User: The target is a PilZ domain-containing protein from Halobacillus.

Target sequence: MRYKRHETLRYKFKDPLPASFKIIKIDDHAVDTTQGHGHIINMSPGGLRLAINLKLPAKQKVQLFVETTILNHSLHFISDVVWTKPVGSTQHYGLIFIDDHHEEIMKILKEYHKKQQSNFLLG

Starting nanobody binder, numbered sequentially: QVQLQESGGGLVQAGGSLRLSCKASGILLEDYITTWYRQAPGKERELVALIFTDGSIATVDSVKGRFTISRDNVQNTVYLEMNNLKPEDTAVYYCNADRWEEPPGYWGQGTQVTVSS

This is the structural model for those sequences.
Amino acid sequence: MRYKRHETLRYKFKDPLPASFKIIKIDDHAVDTTQGHGHIINMSPGGLRLAINLKLPAKQKVQLFVETTILNHSLHFISDVVWTKPVGSTQHYGLIFIDDHHEEIMKILKEYHKKQQSNFLLG
Amino acid sequence: QVQLQESGGGLVQAGGSLRLSCKASGILLEDYITTWYRQAPGKERELVALIFTDGSIATVDSVKGRFTISRDNVQNTVYLEMNNLKPEDTAVYYCNADRWEEPPGYWGQGTQVTVSS
């Protein structure tokens, strides 16, 4: 039996990324919800940490659709909420992506990191 | 001490309308996620709609466009407006109030909705 691949690379954004989200499923029930907004604190090819003001249901399985833009590329993630942590007046949620985004996300995060270093050296 | 009381159920013909109420005492519903569930005989309890503390809502696809959840903070009451009712909507409807700090939350006793053909 092969081990699950562990994601060891996790990019922490100096300025958290604006993101939008929708709750798309609660306890195996597809739901229609309005769009919410928050910020991505960090991201890996397999998941992300989302900061939002909305308190999600505590005892139910919640699935989020999350959108963000990195280097003018629109990214969408279907994610399971796997943990939560109160942080000040907000809630942070740990999300695991349902679909495999590893290569796309790794490429974009490496490019983003490289551009941030160039801006620092030039500025 | 904390009570949730559902009301407004009854017998209605298909295509008809009902408004369910969940009135709370001992808590302020504006501080809770309030959820309507329903349970038909022999079936599992299922989510219908919920309203978050900020007033945003979620509605399951099977009742989208027919059911509307709302909250009146002055009356400390959450409503479920049910329109274009179908026989498959027949169930006991339950109100639940939940938040992070108080597991497992609070439940009402339920109100029967029966939709005849």
């Amino acid at each position: 039996m092969r081990y699950k691949r562990h994601e060891t690379l996790r990019y922490k954004f100096k300025d958290p990324l604006p993101a939008s989200f929708k709750i798309i499923k609660i306890d195996d029930h597809a739901v229609d919800t309005t769009q919410g907004h928050g910020h991505i604190i960090n991201m890996s090819p397999g998941g992300l940490r989302l900061a939002i003001n909305l308190k999600l249901p505590a005892k139910q399985k919640v699935q989020l659709f999350v959108e963000t833009t990195i280097l003018n590329h629109s990214l969408h993630f279907i994610s399971d909420v796997v943990w939560t942590k109160p942080v000040g007046s907000t809630q942070h949620y740990g999300l695991i992506f349902i679909d495999d985004h590893h290569e796309e996300i790794m490429k974009i995060l490496k490019e983003y990191h490289k551009k941030q270093q160039s801006n620092f050296l030039l500025g | 001490q904390v009570q949730l009381q559902e009301s407004g159920g009854g017998l209605v013909q298909a295509g008809g309308s009902l408004r369910l109420s969940c009135k709370a005492s001992g808590i302020l519903l504006e501080d809770y996620i309030t959820t309507w569930y329903r349970q038909a005989p022999g079936k599992e309890r299922e989510l219908v709609a919920l309203i978050f503390t900020d007033g945003s809502i979620a509605t399951v696809d099977s009742v989208k466009g027919r059911f509307t959840i709302s909250r009146d903070n002055v009356q400390n009451t959450v409503y479920l407006e049910m329109n274009n009712l179908k026989p498959e909507d027949t169930a006991v409807y339950y109100c639940n109030a939940d938040r992070w700090e108080e597991p497992p939350g609070y439940w009402g006793q339920g109100t029967q909705v029966t939709v005849s053909s």

All structures and outcomes discussed here are computed predictions, unverified by measurement.

Does D98Y+P103S hurt the nanobody's predicted binding?

Model: Yes, predicted binding falls sharply. Binder D98 in CDR3 forms a salt bridge with target K59, which binder P103 only grazes. The variant cannot be placed reliably on the target. Losing the charge pair is a plausible cause, though removing proline may also loosen the loop.

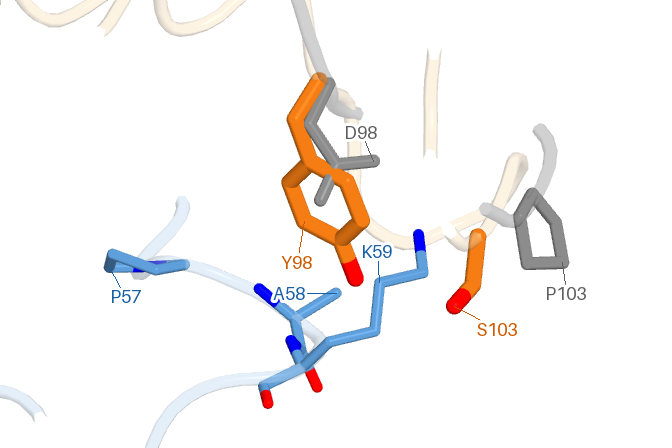
D98Y+P103S overlaid on the earlier pose near target P57, A58 and K59, with old side chains gray, new ones orange and target residues blue. Each close-up shows one of several predicted models, with close polar atoms joined by dashes; the description keeps to bonds found in a majority of the models.

User: Relative to the starting design, would S56F+W100Q be expected to raise or lower binding?

Model: Neither; it would likely stay about the same. In CDR2, binder S56 skims target T34 and L54, whereas phenylalanine rests against both, plus F21, I23 and T33. Binder Q100 keeps tryptophan's hydrogen bond to the target L56 backbone and its contact with target A58, but loses T84. Binder D98 also stops packing against target K59, so gains and losses may cancel.

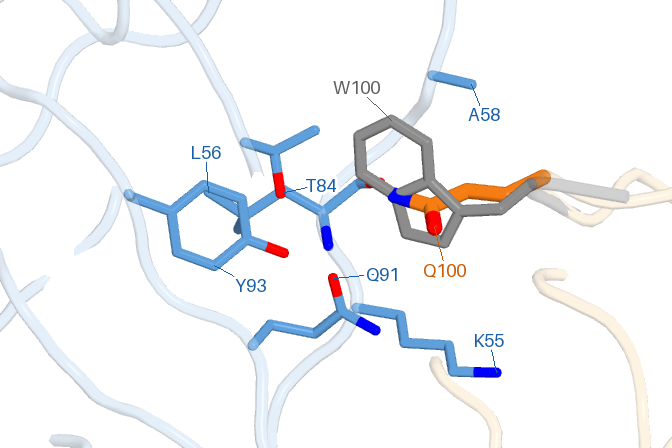
W100Q beside target L56, A58 and T84.

User: Should F52D+I57S be considered a gain-of-binding variant?

Model: No, a large loss is predicted, with no dependable bound structure. In CDR2, binder F52 lies against target I23, L54 and P57, while binder I57 makes only glancing contact. A charged aspartate probably suits that hydrophobic patch poorly, although the mutations are not separated.

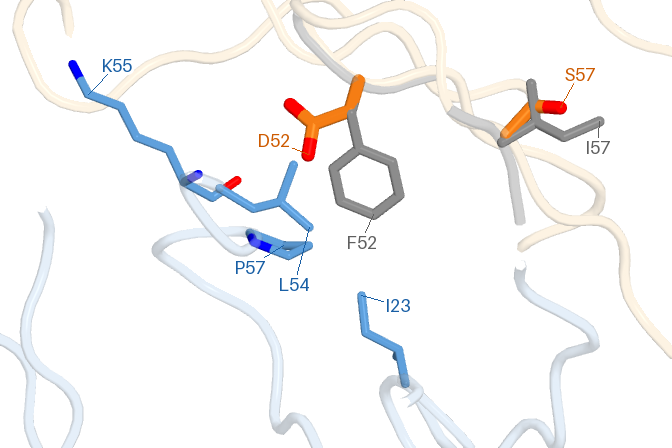
F52D+I57S overlaid on the earlier pose near target I23, L54 and P57.

User: I need a binder at least as good as the starting design. Does T59V+E102P clear that bar?

Model: No, it is expected to fall far short. Binder T59 pairs backbone to backbone with target D32, and binder E102 brushes target K59. The variant has no reliable pose. Valine could make the same backbone bond, so the contacts leave this unexplained; proline may distort CDR3.

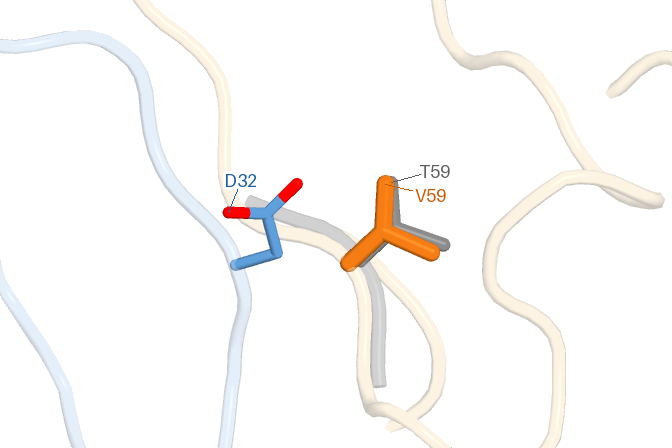
T59V beside target D32.

User: Does L50M hurt predicted binding?

Model: No, it is expected to help. Binder L50 in CDR2 touches target I26; methionine keeps that contact and also reaches target P57. Its longer, flexible side chain seems to span the two nonpolar residues better. This variant becomes the current lead.

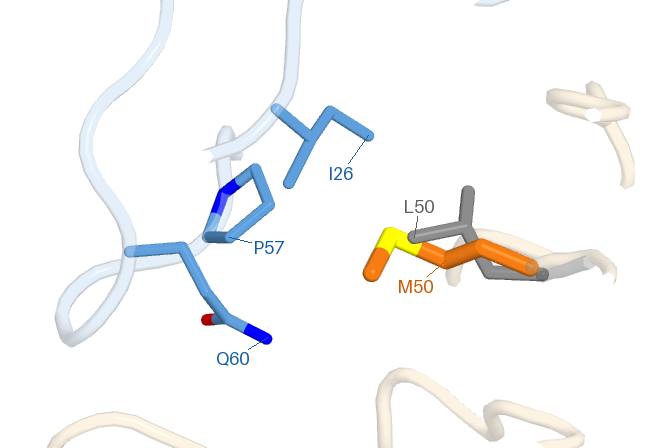
L50M with target I26, P57 and Q60.

User: Relative to the current lead, would S56F be expected to raise or lower binding?

Model: Neither, most likely. Binder F56 again replaces serine's faint contacts with packing across target F21, I23, T33, T34 and L54. However, the binder's framework Y37 loses its hydrogen bond to target Q60, perhaps offsetting that. The lead stays.

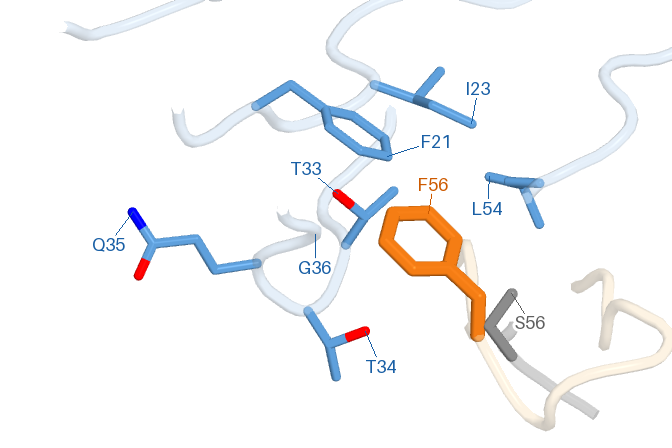
S56F among target F21, I23, T33, T34 and L54.

User: With M50 in place, should S56F+W100Q count as a gain-of-binding variant?

Model: Yes, it gains predicted binding and becomes the current lead. Binder F56 covers the same patch, and binder F52 adds contact with target L56. In the M50 background, binder W100 only rests against target A58, while glutamine also restores the hydrogen bond to the target L56 backbone. Since S56F alone is neutral, W100Q appears to help here, though the pair brings no gain without M50.

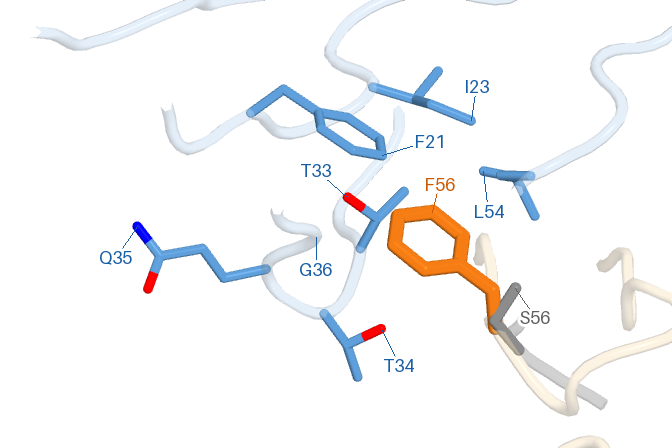
S56F facing target F21, I23, T33, T34 and L54.

User: I need to at least match the current lead. Does M50G manage that?

Model: No, modelled binding is far weaker, and no trustworthy pose emerges. Glycine removes the binder side chain that spans target I26 and P57, probably leaving a hollow in the interface.

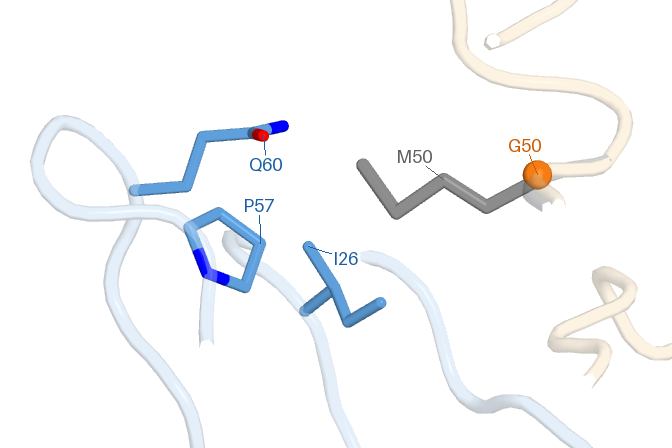
M50G overlaid on the earlier pose near target I26, P57 and Q60.

User: Does M50I+T59W hurt modelled binding?

Model: Yes, badly, according to the prediction. The shorter, branched I50 of the binder loses target P57 and scarcely reaches I26. Binder W59 keeps the backbone bond to target D32 and adds packing against D32 and T33. Yet binder D61 loses its backbone bond and packing with target A30, and binder K64 stops resting against target D32. Either poor reach at 50 or bulk at 59 could be responsible.

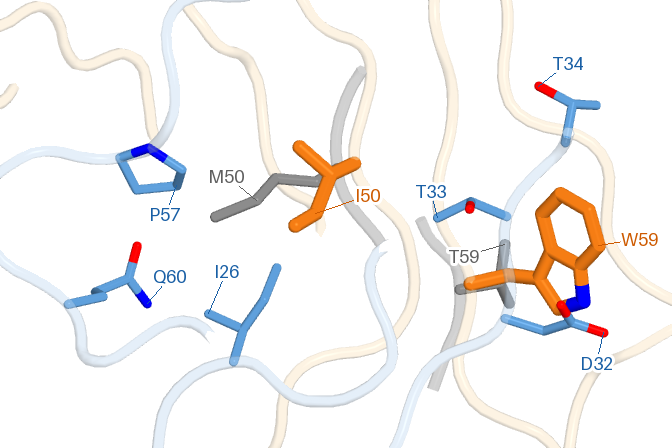
M50I+T59W with target I26, D32, T33 and P57.

User: Is F52M+P104Y predicted to raise or lower binding relative to the current lead?

Model: Raise it, most likely, so both mutations carry forward. Binder M52 keeps target I23, L54 and P57 but gives up L56, and binder Y104, like the proline, only grazes target K59. The gains lie elsewhere: binder F56 reaches target G36, while binder D98 packs against target K59 and binder R99 forms a backbone hydrogen bond to it. The loops may settle better, through either mutation.

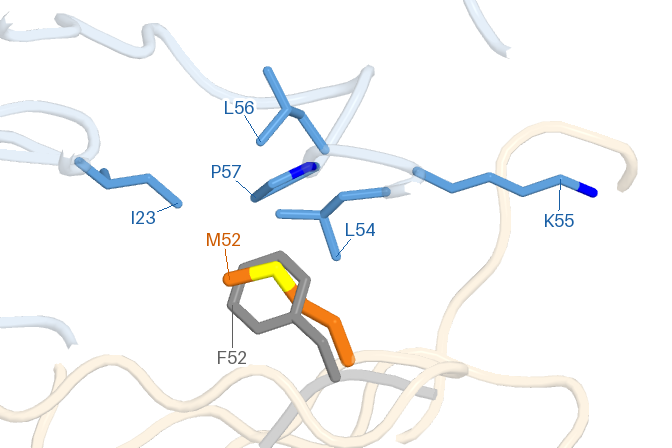
F52M with target I23, L54, L56 and P57.

User: Is I33F+R99G a gain-of-binding variant?

Model: No, it loses predicted binding. In CDR1, binder F33 extends isoleucine's contact with target P57 to K55 and L56, and binder D54 and Q100 gain contacts too. But binder G99 loses the bond to target K59, binder Y37 releases target Q60, and binder F56 leaves target F21 and G36. The new contacts apparently fail to repay those losses.

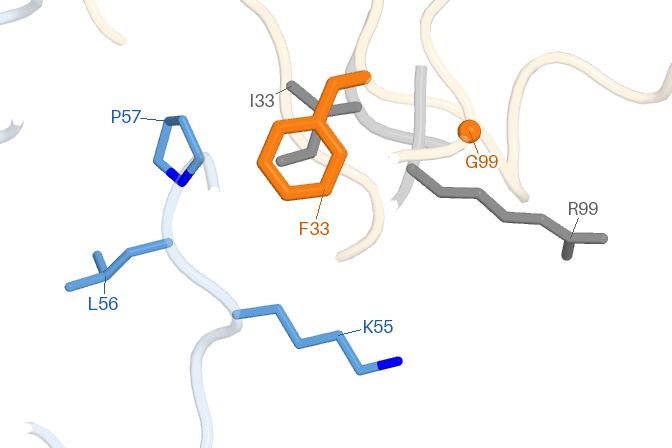
I33F+R99G with target K55, L56 and P57.

User: I need something no worse than the current lead. Does F56M+Q100F qualify?

Model: No, it is computed to fall short. Binder M56 retains only target F21 and L54 from the ring's broad footprint, and binder M52 loses target P57. Binder F100 keeps target A58 and adds P86, and binder D54 meets target L54, but these gains seem insufficient.

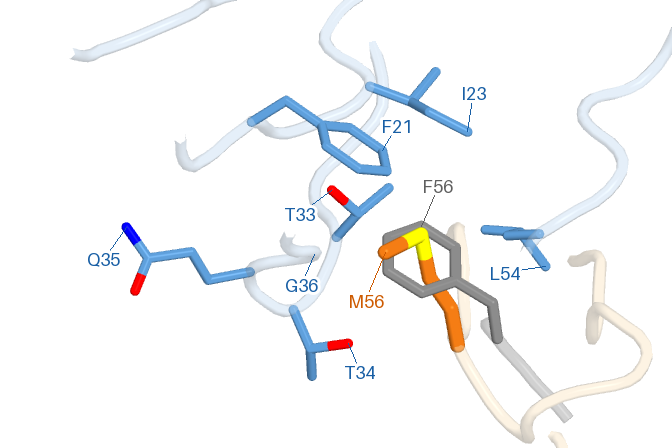
F56M among target F21, I23, T33, T34, G36 and L54.

User: Does G55T+I57F hurt predicted binding?

Model: No, it is expected to help, and it becomes the current lead. Binder G55 has no lasting contact and I57 only faint ones. Now binder T55 makes a backbone hydrogen bond to target T34, while binder F57 pairs backbones with T34 and packs against it. Binder F56 adds target Q35, and binder A58 adds target T33. Closer pairing along CDR2 plausibly outweighs the lost contacts of binder Y37 with target Q60 and binder M52 with target L54.

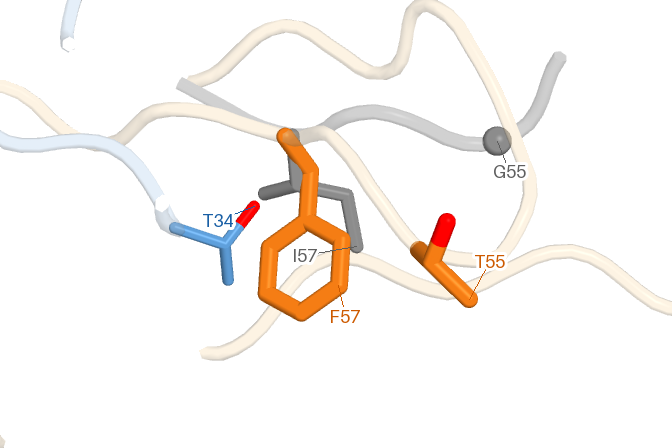
G55T+I57F beside target T34.

User: Compared with the current lead, would D98E+P103T be expected to raise or lower binding?

Model: Neither; predicted binding is essentially unchanged, and the lead stays. Binder E98 loses aspartate's salt bridge and packing with target K59, and binder T103 loses proline's backbone hydrogen bond to it. The contacts do not explain this tolerance, but it suggests that the salt bridge is dispensable here.

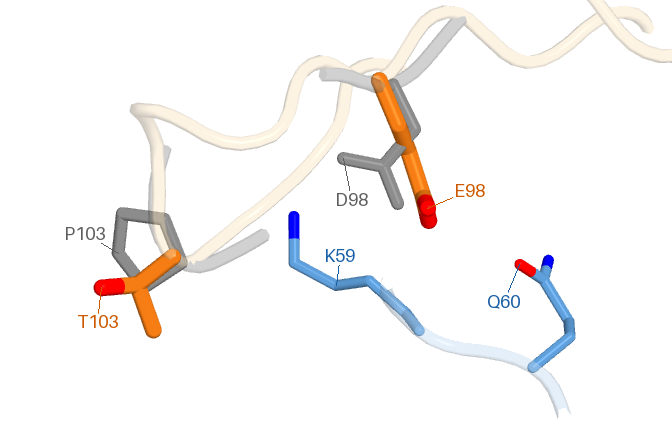
D98E+P103T near target K59 and Q60.

User: Should F56W+F57Y be considered a gain-of-binding variant?

Model: No, predicted binding drops steeply. Binder Y57 preserves phenylalanine's contacts with target T34. The larger binder W56 trades target T33, Q35 and G36 for K55 and L56, and binder P103 loses its bond to target K59. Tryptophan may fit the patch poorly, though the tyrosine hydroxyl could contribute.

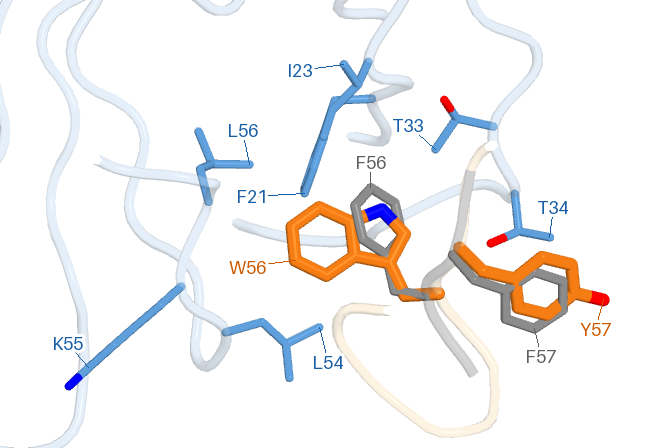
F56W+F57Y among target F21, I23, T34, L54, K55 and L56.

User: I need a binder at least as good as the current lead. Does A58V+D98R clear that bar?

Model: No, it is predicted to miss by a wide margin. Binder V58 touches target V31 and T33, just as alanine does. Binder R98 swaps the salt bridge with target K59 for a hydrogen bond to Q60. Binder R99 and E102 lose their backbone bonds to K59, and binder V60 leaves target H29, although binder M52 regains target L54. Repulsion between arginine and lysine is plausible, but crowding by valine cannot be excluded.

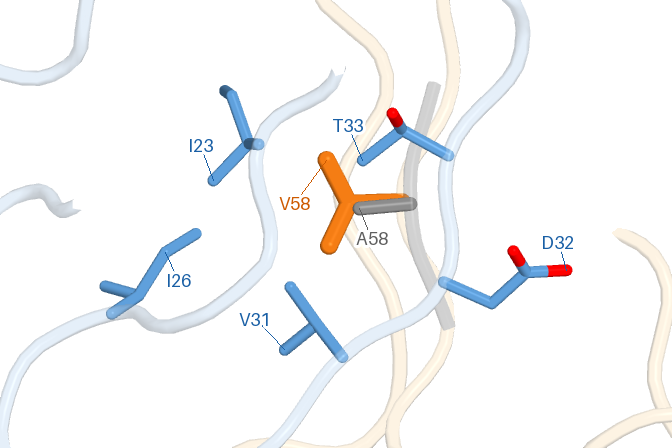
Binder A58V near target I23, I26, V31 and T33.

User: Which design comes out best, and what does this target want from a binder?

Model: The best carries L50M+F52M+G55T+S56F+I57F+W100Q+P104Y and is predicted to bind far better than the start, with a confidently modelled interface.

Final sequence: QVQLQESGGGLVQAGGSLRLSCKASGILLEDYITTWYRQAPGKERELVAMIMTDTFFATVDSVKGRFTISRDNVQNTVYLEMNNLKPEDTAVYYCNADRQEEPYGYWGQGTQVTVSS

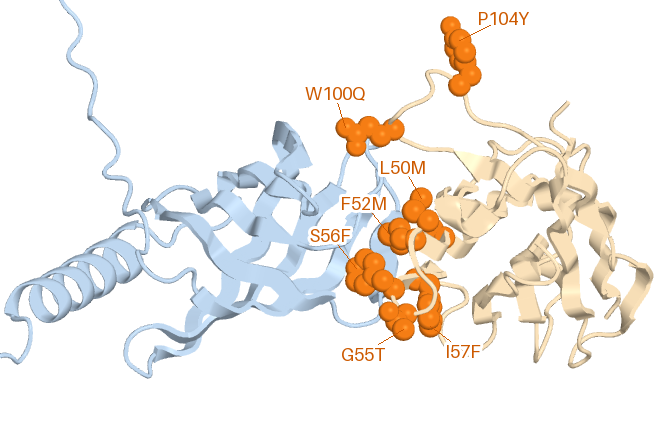
The whole final complex, with the target pale blue, the binder pale orange and mutated side chains as orange spheres.

The predictions favor an interface centered on the binder's CDR2. Methionine at 50 spans target I26 and P57, a hydrophobic residue at 52 covers target I23 and P57, and phenylalanine at 56 spreads over target F21, I23, L54 and T33 through G36, though it brings no gain alone. Binder T55, F57, T59 and framework D61 make backbone hydrogen bonds along target T34, D32 and A30, supported by a salt bridge from binder K64 to target D32.

In the binder's CDR3, they favor glutamine at 100 alongside M50 and F56, and an acidic residue at 98 near target K59, while E101 pairs with target K55.

They disfavor glycine at binder position 50. On the less certain evidence of paired mutations, they also disfavor isoleucine at 50, aspartate at 52, methionine or tryptophan at 56, valine or tryptophan at 59, tyrosine or arginine at 98, and proline at 102. Extra bulk tends not to pay when established contacts are lost elsewhere.